The target is an HTH hxlR-type domain-containing protein from a Euryarchaeota archaeon.

Target sequence: MDNLSTEVCDPRYGEVDNILEQLTKSKALHILMILDRSNRPVRFSELKDILDAPSTTVSRRLKELEDCDLIQREKDDEGRLTLYGPTEDTESLSPIMELLFDWVSVRFERNGE

Starting minibinder sequence: SAYGKVIEPIPFKGNVEELDVPEDVIMDIMADTLKELSKYQPNAKEIVKAAIERLKAGESVTLVDPDGNPIKLKVIN

The two are predicted to dock like this:
Amino acid sequence: MDNLSTEVCDPRYGEVDNILEQLTKSKALHILMILDRSNRPVRFSELKDILDAPSTTVSRRLKELEDCDLIQREKDDEGRLTLYGPTEDTESLSPIMELLFDWVSVRFERNGE
Amino acid sequence: SAYGKVIEPIPFKGNVEELDVPEDVIMDIMADTLKELSKYQPNAKEIVKAAIERLKAGESVTLVDPDGNPIKLKVIN
């Protein structure tokens, strides 16, 4: 038993593991897909309603995604409401997310026959 | 279920995750908290109102999340 960690064999596996750990948390990918597909920044309450998830879960995910530089905050025109939108990193991730969604969809259609 | 319960600041054995959150988002969180707490607590309105007053005064408020863990909220200045 020489090495059980992918981080030692190839450091890119460690980096991939770190981002996947973040993205596989409850609602994380769903949030990114909502923001990436939206034509405008989205309010917290809109996200919560779409996700049908506890507000503390959504708030925690948004903070984590912001800390990873995958989403960003801004204010509406009046400076009162907080809006969330994707960063360039999420935009570059978008084709990968679409491929994953397509792969899962095809897999479910075959299994649902 | 303890989800949504506002708890007094007391020592905890583990780390308490702290979220600094904009005021409008705080109000959305507190509205959700009121809805959830009302299922189990007859004085939910009074509890949530007091929590909002503390948050607006710059204090932290600790809630129980859906997993049963404490989360500490504070309004971003």

All structures and binding effects here are model predictions, so experiments might show something different.

## Candidate 1: D24->E

In the binder's first helix, D24 rests against target L81 and T82 and hydrogen-bonds to T82, including its backbone. Should D24->E be made, recognition of the target is predicted to deteriorate. The longer glutamate leaves that site for a salt bridge with target R43, which binder D28 gives up. The likely cost is that hydrogen bonds are lost while the salt bridge merely changes hands. The starting design remains the current lead.

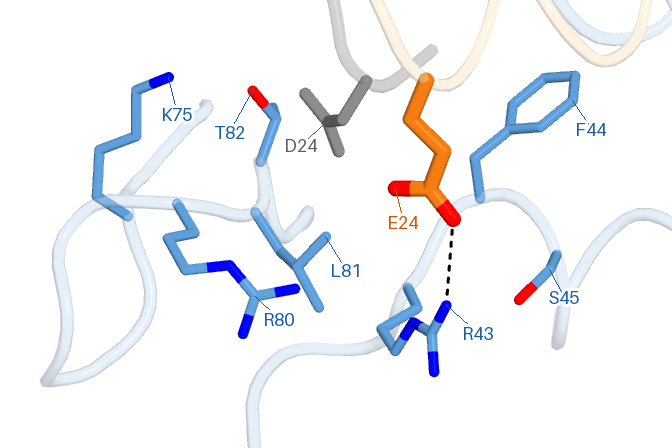
D24->E near target R43, L81 and T82, with the old side chain gray, the new one orange and target residues blue. In every panel, a dashed line is a polar contact in that particular model; a bond that most other predictions lack is treated as absent in the text.

## Candidate 2: Y3->I and I29->L

Binder loop residue Y3 touches target P54, while I29 in the first helix lies against target F44 and S55. Taken as a pair, Y3->I and I29->L appear to disfavor binding in the model. I3 finds no lasting contact, L29 trades F44 for target T56, and binder D28 loses its salt bridge. Reduced nonpolar contact at either position could be responsible. Neither substitution is kept.

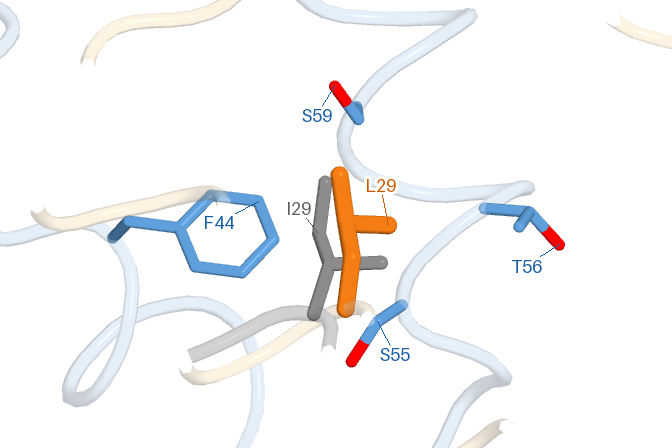
I29->L beside target F44, S55, T56 and S59.

## Candidate 3: D28->N

Also in the first helix, binder D28 pairs with target R43 and leans on F44. The way I read the prediction, D28->N is a non-event for binding. The neutral amide cannot form the salt bridge, but N28 stays against F44 and adds a backbone hydrogen bond with target S55. Gain and loss may roughly cancel, and the current lead stands.

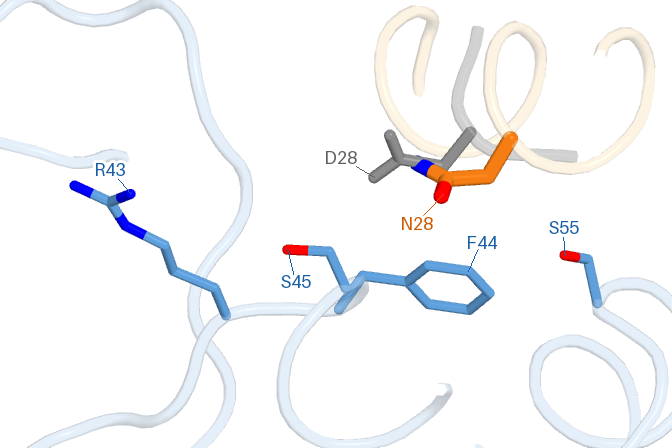
D28->N among target R43, F44, S45 and S55.

## Candidate 4: D32->N and P66->A

Binder D32, further along that helix, touches target K48 and hydrogen-bonds to S55, including its backbone. Binder loop residue P66 sits against target P54. In the presence of D32->N and P66->A, predicted binding appears diminished. N32 retains only hydrogen bonding to S55, without the backbone link, while A66 still reaches P54. An amide may suit this site less than a carboxylate, though the smaller alanine could share the blame. Both are dropped.

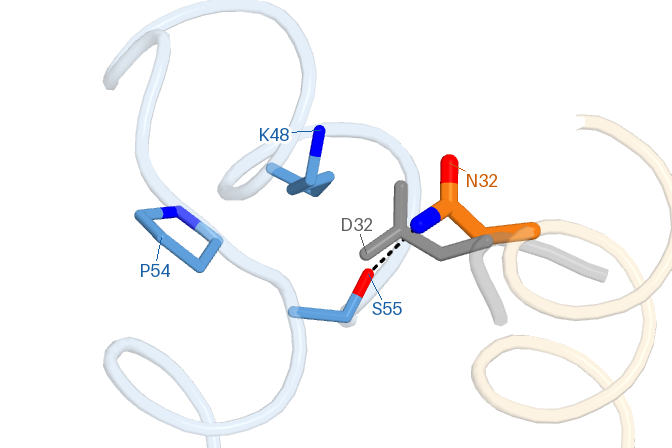
D32->N next to target K48, P54 and S55.

## Candidate 5: E17->S and D24->M

E17, on the binder's first strand, forms a salt bridge with target R60 but also lies near the like-charged target E64. Binder D24 hydrogen-bonds to target T82. Our calculations indicate that E17->S with D24->M strongly disfavors complex formation. No reliable binding arrangement emerges, so new contacts cannot be assigned. Removing polar anchors from separate parts of the interface is a plausible cause. The current lead is unchanged.

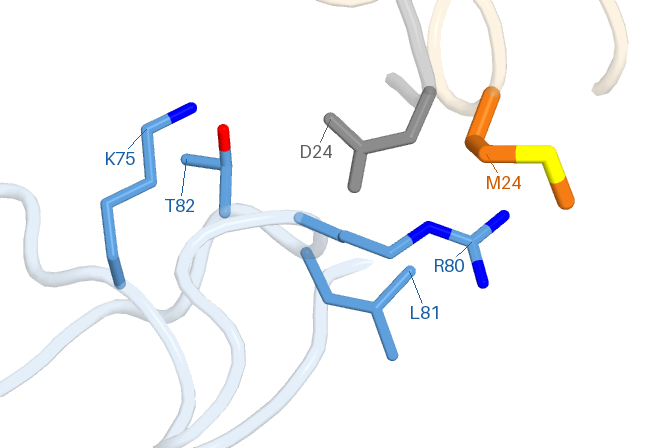
D24->M with target K75, R80, L81 and T82.

## Candidate 6: V25->M

Binder V25, in the first helix, nestles against target F44 and T82. Should V25->M be made, recognition of the target is expected to deteriorate. Methionine keeps F44 but reaches target Y84 in place of T82. A compact, branched side chain probably fits here better than a long, flexible one that loses freedom on binding. Valine stays.

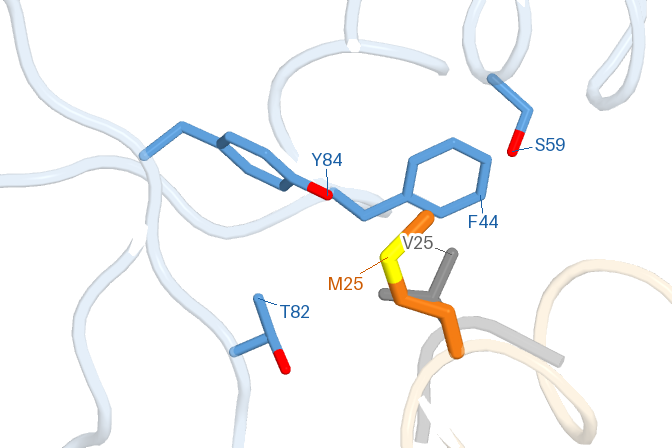
V25->M among target F44, S59, T82 and Y84.

## Candidate 7: L19->V and D32->L

On the binder's first strand, L19 covers target S59, R60 and K63, while binder D32 hydrogen-bonds to target S55. Taken together, L19->V and D32->L appear to disfavor computed binding. The shorter V19 reaches only K63, and L32 touches target K48 but has no polar group to offer S55. Binder D65 also loses its salt bridge with R60. Binder L63 and I71 now meet target T56, apparently too little to compensate. Neither substitution carries forward.

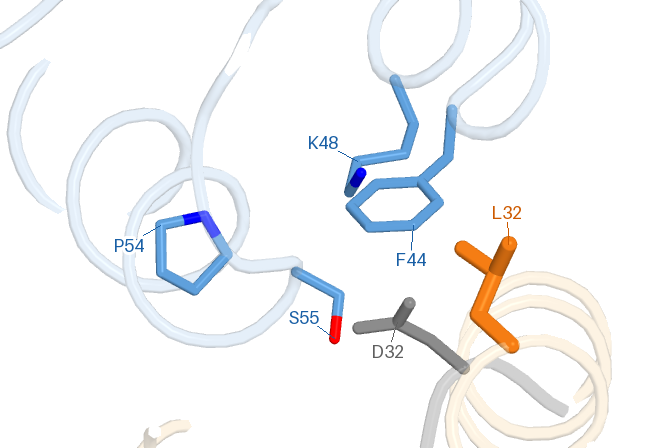
D32->L near target F44, K48, P54 and S55.

## Candidate 8: E17->D and P22->N

Binder E17 pairs with target R60, and binder loop residue P22 rests on the target's strand residues R73 and T82. As I see the modelled result, E17->D with P22->N is a loss for binding. D17 preserves the salt bridge, and N22 hydrogen-bonds to T82 but lets go of R73. Losing proline's rigidity may matter, as may the shorter acid, but the contacts do not settle it. The current lead stands.

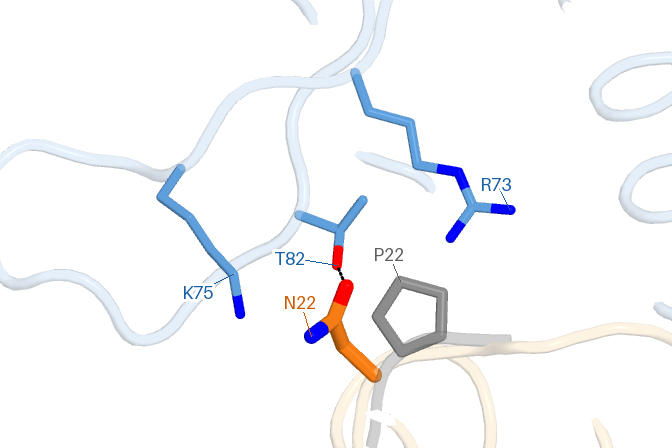
P22->N beside target R73, K75 and T82.

## Candidate 9: I29->G

Binder I29 presents a branched hydrocarbon to target F44 and S55. In the presence of I29->G, predicted binding appears sharply diminished. The model no longer places the binder with any certainty. Glycine removes the side chain and tends to destabilize helices, so both the interface and the helix supporting it probably suffer. Isoleucine is retained.

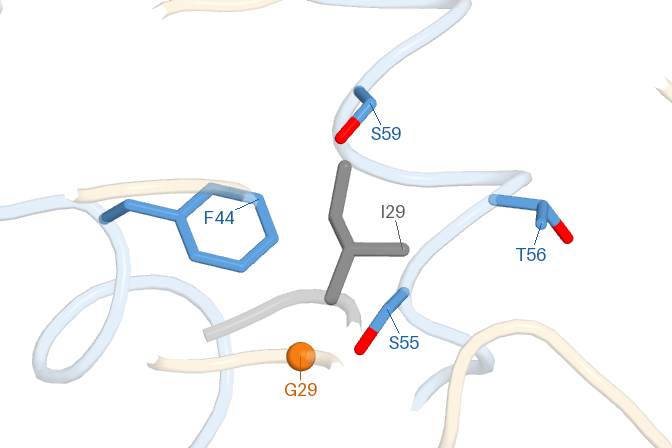
I29->G with target F44, S55, T56 and S59.

## Candidate 10: D32->P and D65->S

Binder D32 engages target K48 and S55, and D65, on the binder's second strand, forms a salt bridge with target R60. Our calculations indicate that D32->P with D65->S disfavors complex formation. Neither new residue holds a stable contact, and binder D28 loses its pairing with target R43. The missing carboxylates are a likely cause, and proline may also distort the helix. Both substitutions are discarded.

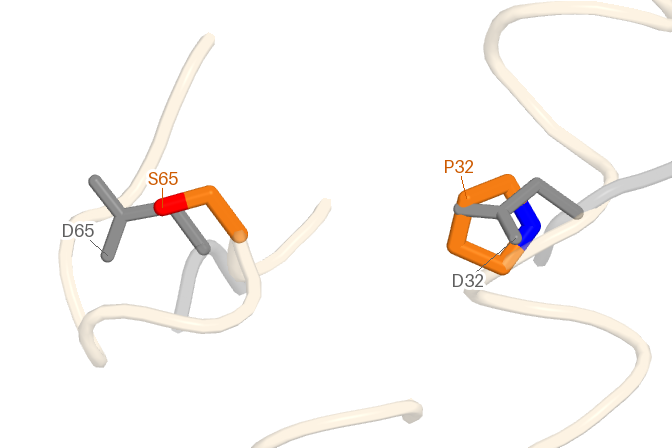
D32->P and D65->S, with the old binder laid onto the new pose and no target residue close enough to draw.

## Candidate 11: L19->F and D24->E

Binder L19 lies across target S59, R60 and K63, and binder D24 contacts target L81 and T82. Should L19->F and D24->E both be made, recognition of the target is predicted to improve. F19 covers target T56, S59 and R60. E24 takes over the R43 salt bridge from binder D28 and hydrogen-bonds to target S45.

Since D24->E alone fared worse in candidate 1, phenylalanine makes the difference between these two candidates. Its broad ring may seat the binder better against the target helix, helping E24 reach S45. This design becomes the current lead.

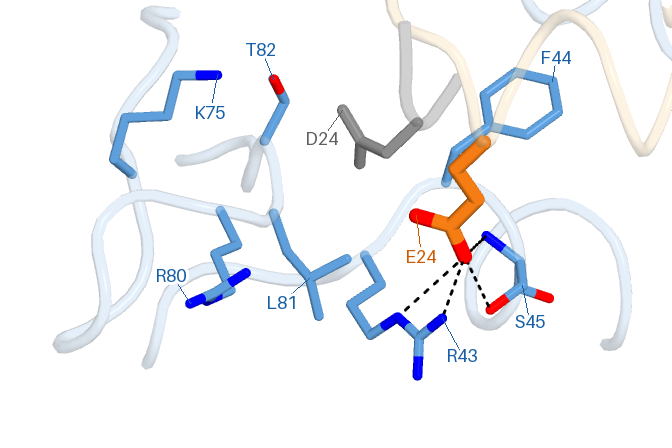
D24->E near target R43, F44, S45 and T82.

## Candidate 12: P70->V and I71->V

On the binder's third strand, P70 has no persistent target contact and I71 only grazes target T56. Taken as a pair, P70->V and I71->V appear to favor binding in the model. V70 remains off the interface and V71 just brushes target R60, but binder D65 now rests against T56 and hydrogen-bonds to it. The benefit is probably indirect: valine suits strands, and a more regular strand could position D65 better. Neither substitution can be credited separately, and both enter the current lead.

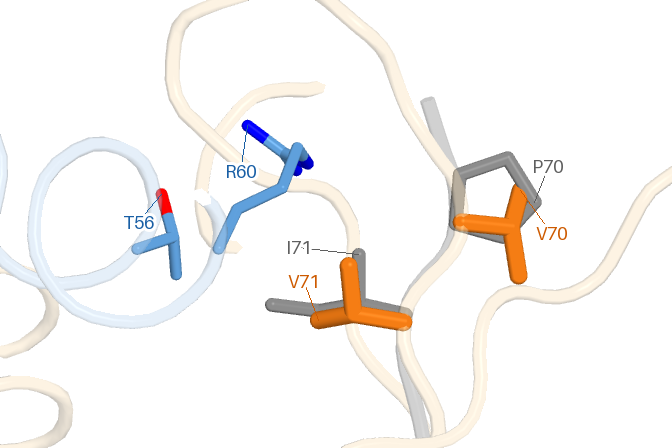
P70->V and I71->V with target T56 and R60.

## Candidate 13: E24->D and K49->E

Binder E24 links to target R43 and S45, while K49, in the binder's second helix, makes no regular target contact. The way I read the calculation, E24->D with K49->E is a large loss for binding. D24 returns to target L81 and T82, abandoning R43 and S45. This design may need glutamate's reach, although the charge reversal at 49 could also affect the binder's fold or overall electrostatics. The current lead keeps E24 and K49.

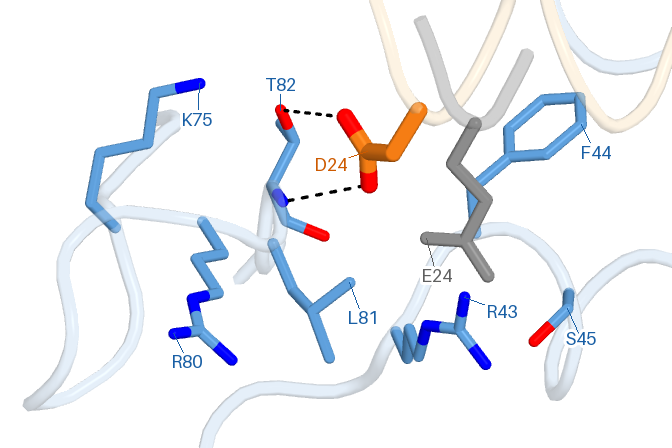
E24->D near target R43, S45, L81 and T82.

## Candidate 14: D32->Q and P66->M

In the current lead, binder D32 forms a salt bridge with target K48 and hydrogen-bonds to S55, while binder P66 touches target P54. In the presence of D32->Q and P66->M, modelled binding appears greatly diminished. Q32 keeps the S55 hydrogen bonds, both new residues touch P54, and binder D28 takes over K48. With so much preserved, the contacts do not explain the size of the drop. The lost charge at 32 or a looser loop at 66 may contribute. Neither substitution is adopted.

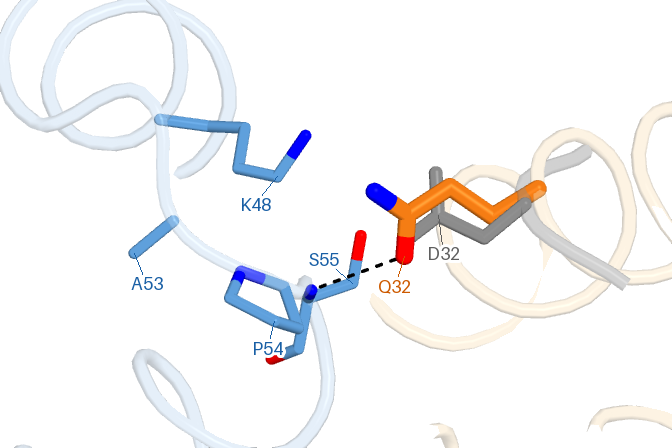
D32->Q beside target K48, A53, P54 and S55.

## Candidate 15: D28->N

Binder D28 now only leans on target F44, with target R43 paired to binder E24. Our calculations indicate that D28->N favors complex formation with the target. N28 keeps F44 and adds a hydrogen bond to target S45 and a backbone hydrogen bond with S55, while E24 gains contact with R43. Unlike in candidate 3, there is no salt bridge to sacrifice, and an amide probably sits more comfortably between binder E24 and D32 than an unpaired acid does. N28 joins the current lead.

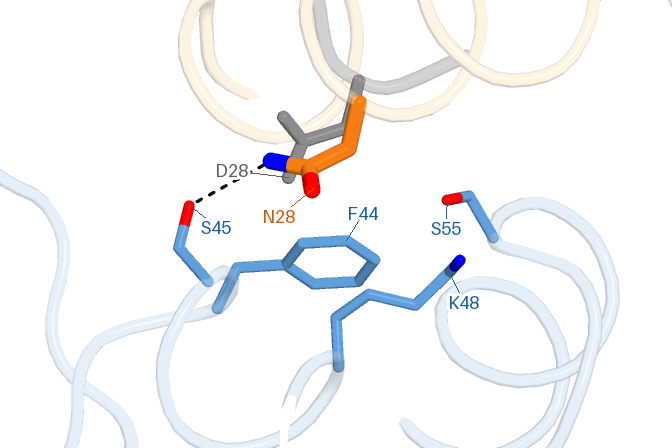
D28->N among target F44, S45, K48 and S55.

## Candidate 16: V25->L and N77->M

Binder V25 sits against target F44, and the binder's terminal N77 makes only glancing contact with target K75. Should V25->L and N77->M be made, recognition of the target is expected to deteriorate severely. No dependable bound arrangement is found. Together with candidate 6, this suggests that position 25 tolerates larger side chains poorly, though M77 cannot be cleared. The current lead is unchanged.

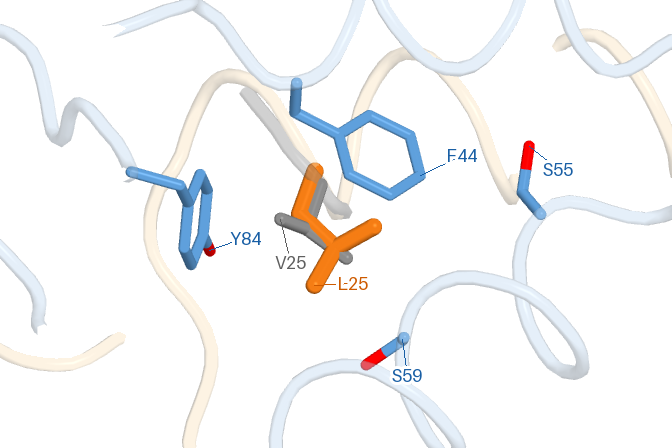
V25->L with target F44, S55, S59 and Y84.

## The resulting design

Candidate 15 is the best overall, carrying L19->F, D24->E, D28->N, P70->V and I71->V. Its interface is modelled with confidence, and its predicted binding is far better than the starting design's.

Final sequence: SAYGKVIEPIPFKGNVEEFDVPEEVIMNIMADTLKELSKYQPNAKEIVKAAIERLKAGESVTLVDPDGNVVKLKVIN

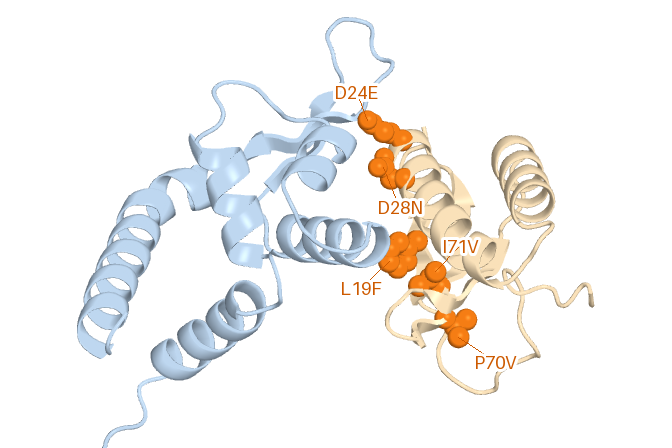
The whole final complex, with the target pale blue, the binder pale orange and side chains that differ from the start as orange spheres.

## What this target wants

The predictions favor nonpolar contacts surrounded by well-placed acids. On the binder's first helix, compact V25 meets target F44, and I29 meets target S55 and T56. On the first strand, aromatic F19 covers target T56, S59 and R60. Binder P22 and P66 rest on target T82 and P54, though neither proline is tested alone.

The target's basic residues call for carboxylates: binder E24 for R43, D32 for K48, and E17 and D65 for R60. Binder E24, D32 and D65 also hydrogen-bond to target S45, S55 and T56, respectively. Glutamate at 24 is favored only in designs that also carry F19, and neutral asparagine at 28 only in the later design where E24 holds R43. The valine pair at 70 and 71 appears to help indirectly.

The predictions argue against glycine at binder position 29, longer side chains at 25, and removing acids that have a partner. Every replacement of D32 fares worse, although always alongside another substitution. Because positions 24 and 28 respond to their surroundings, a substitution predicted to be unhelpful in one design deserves another look once nearby contacts change.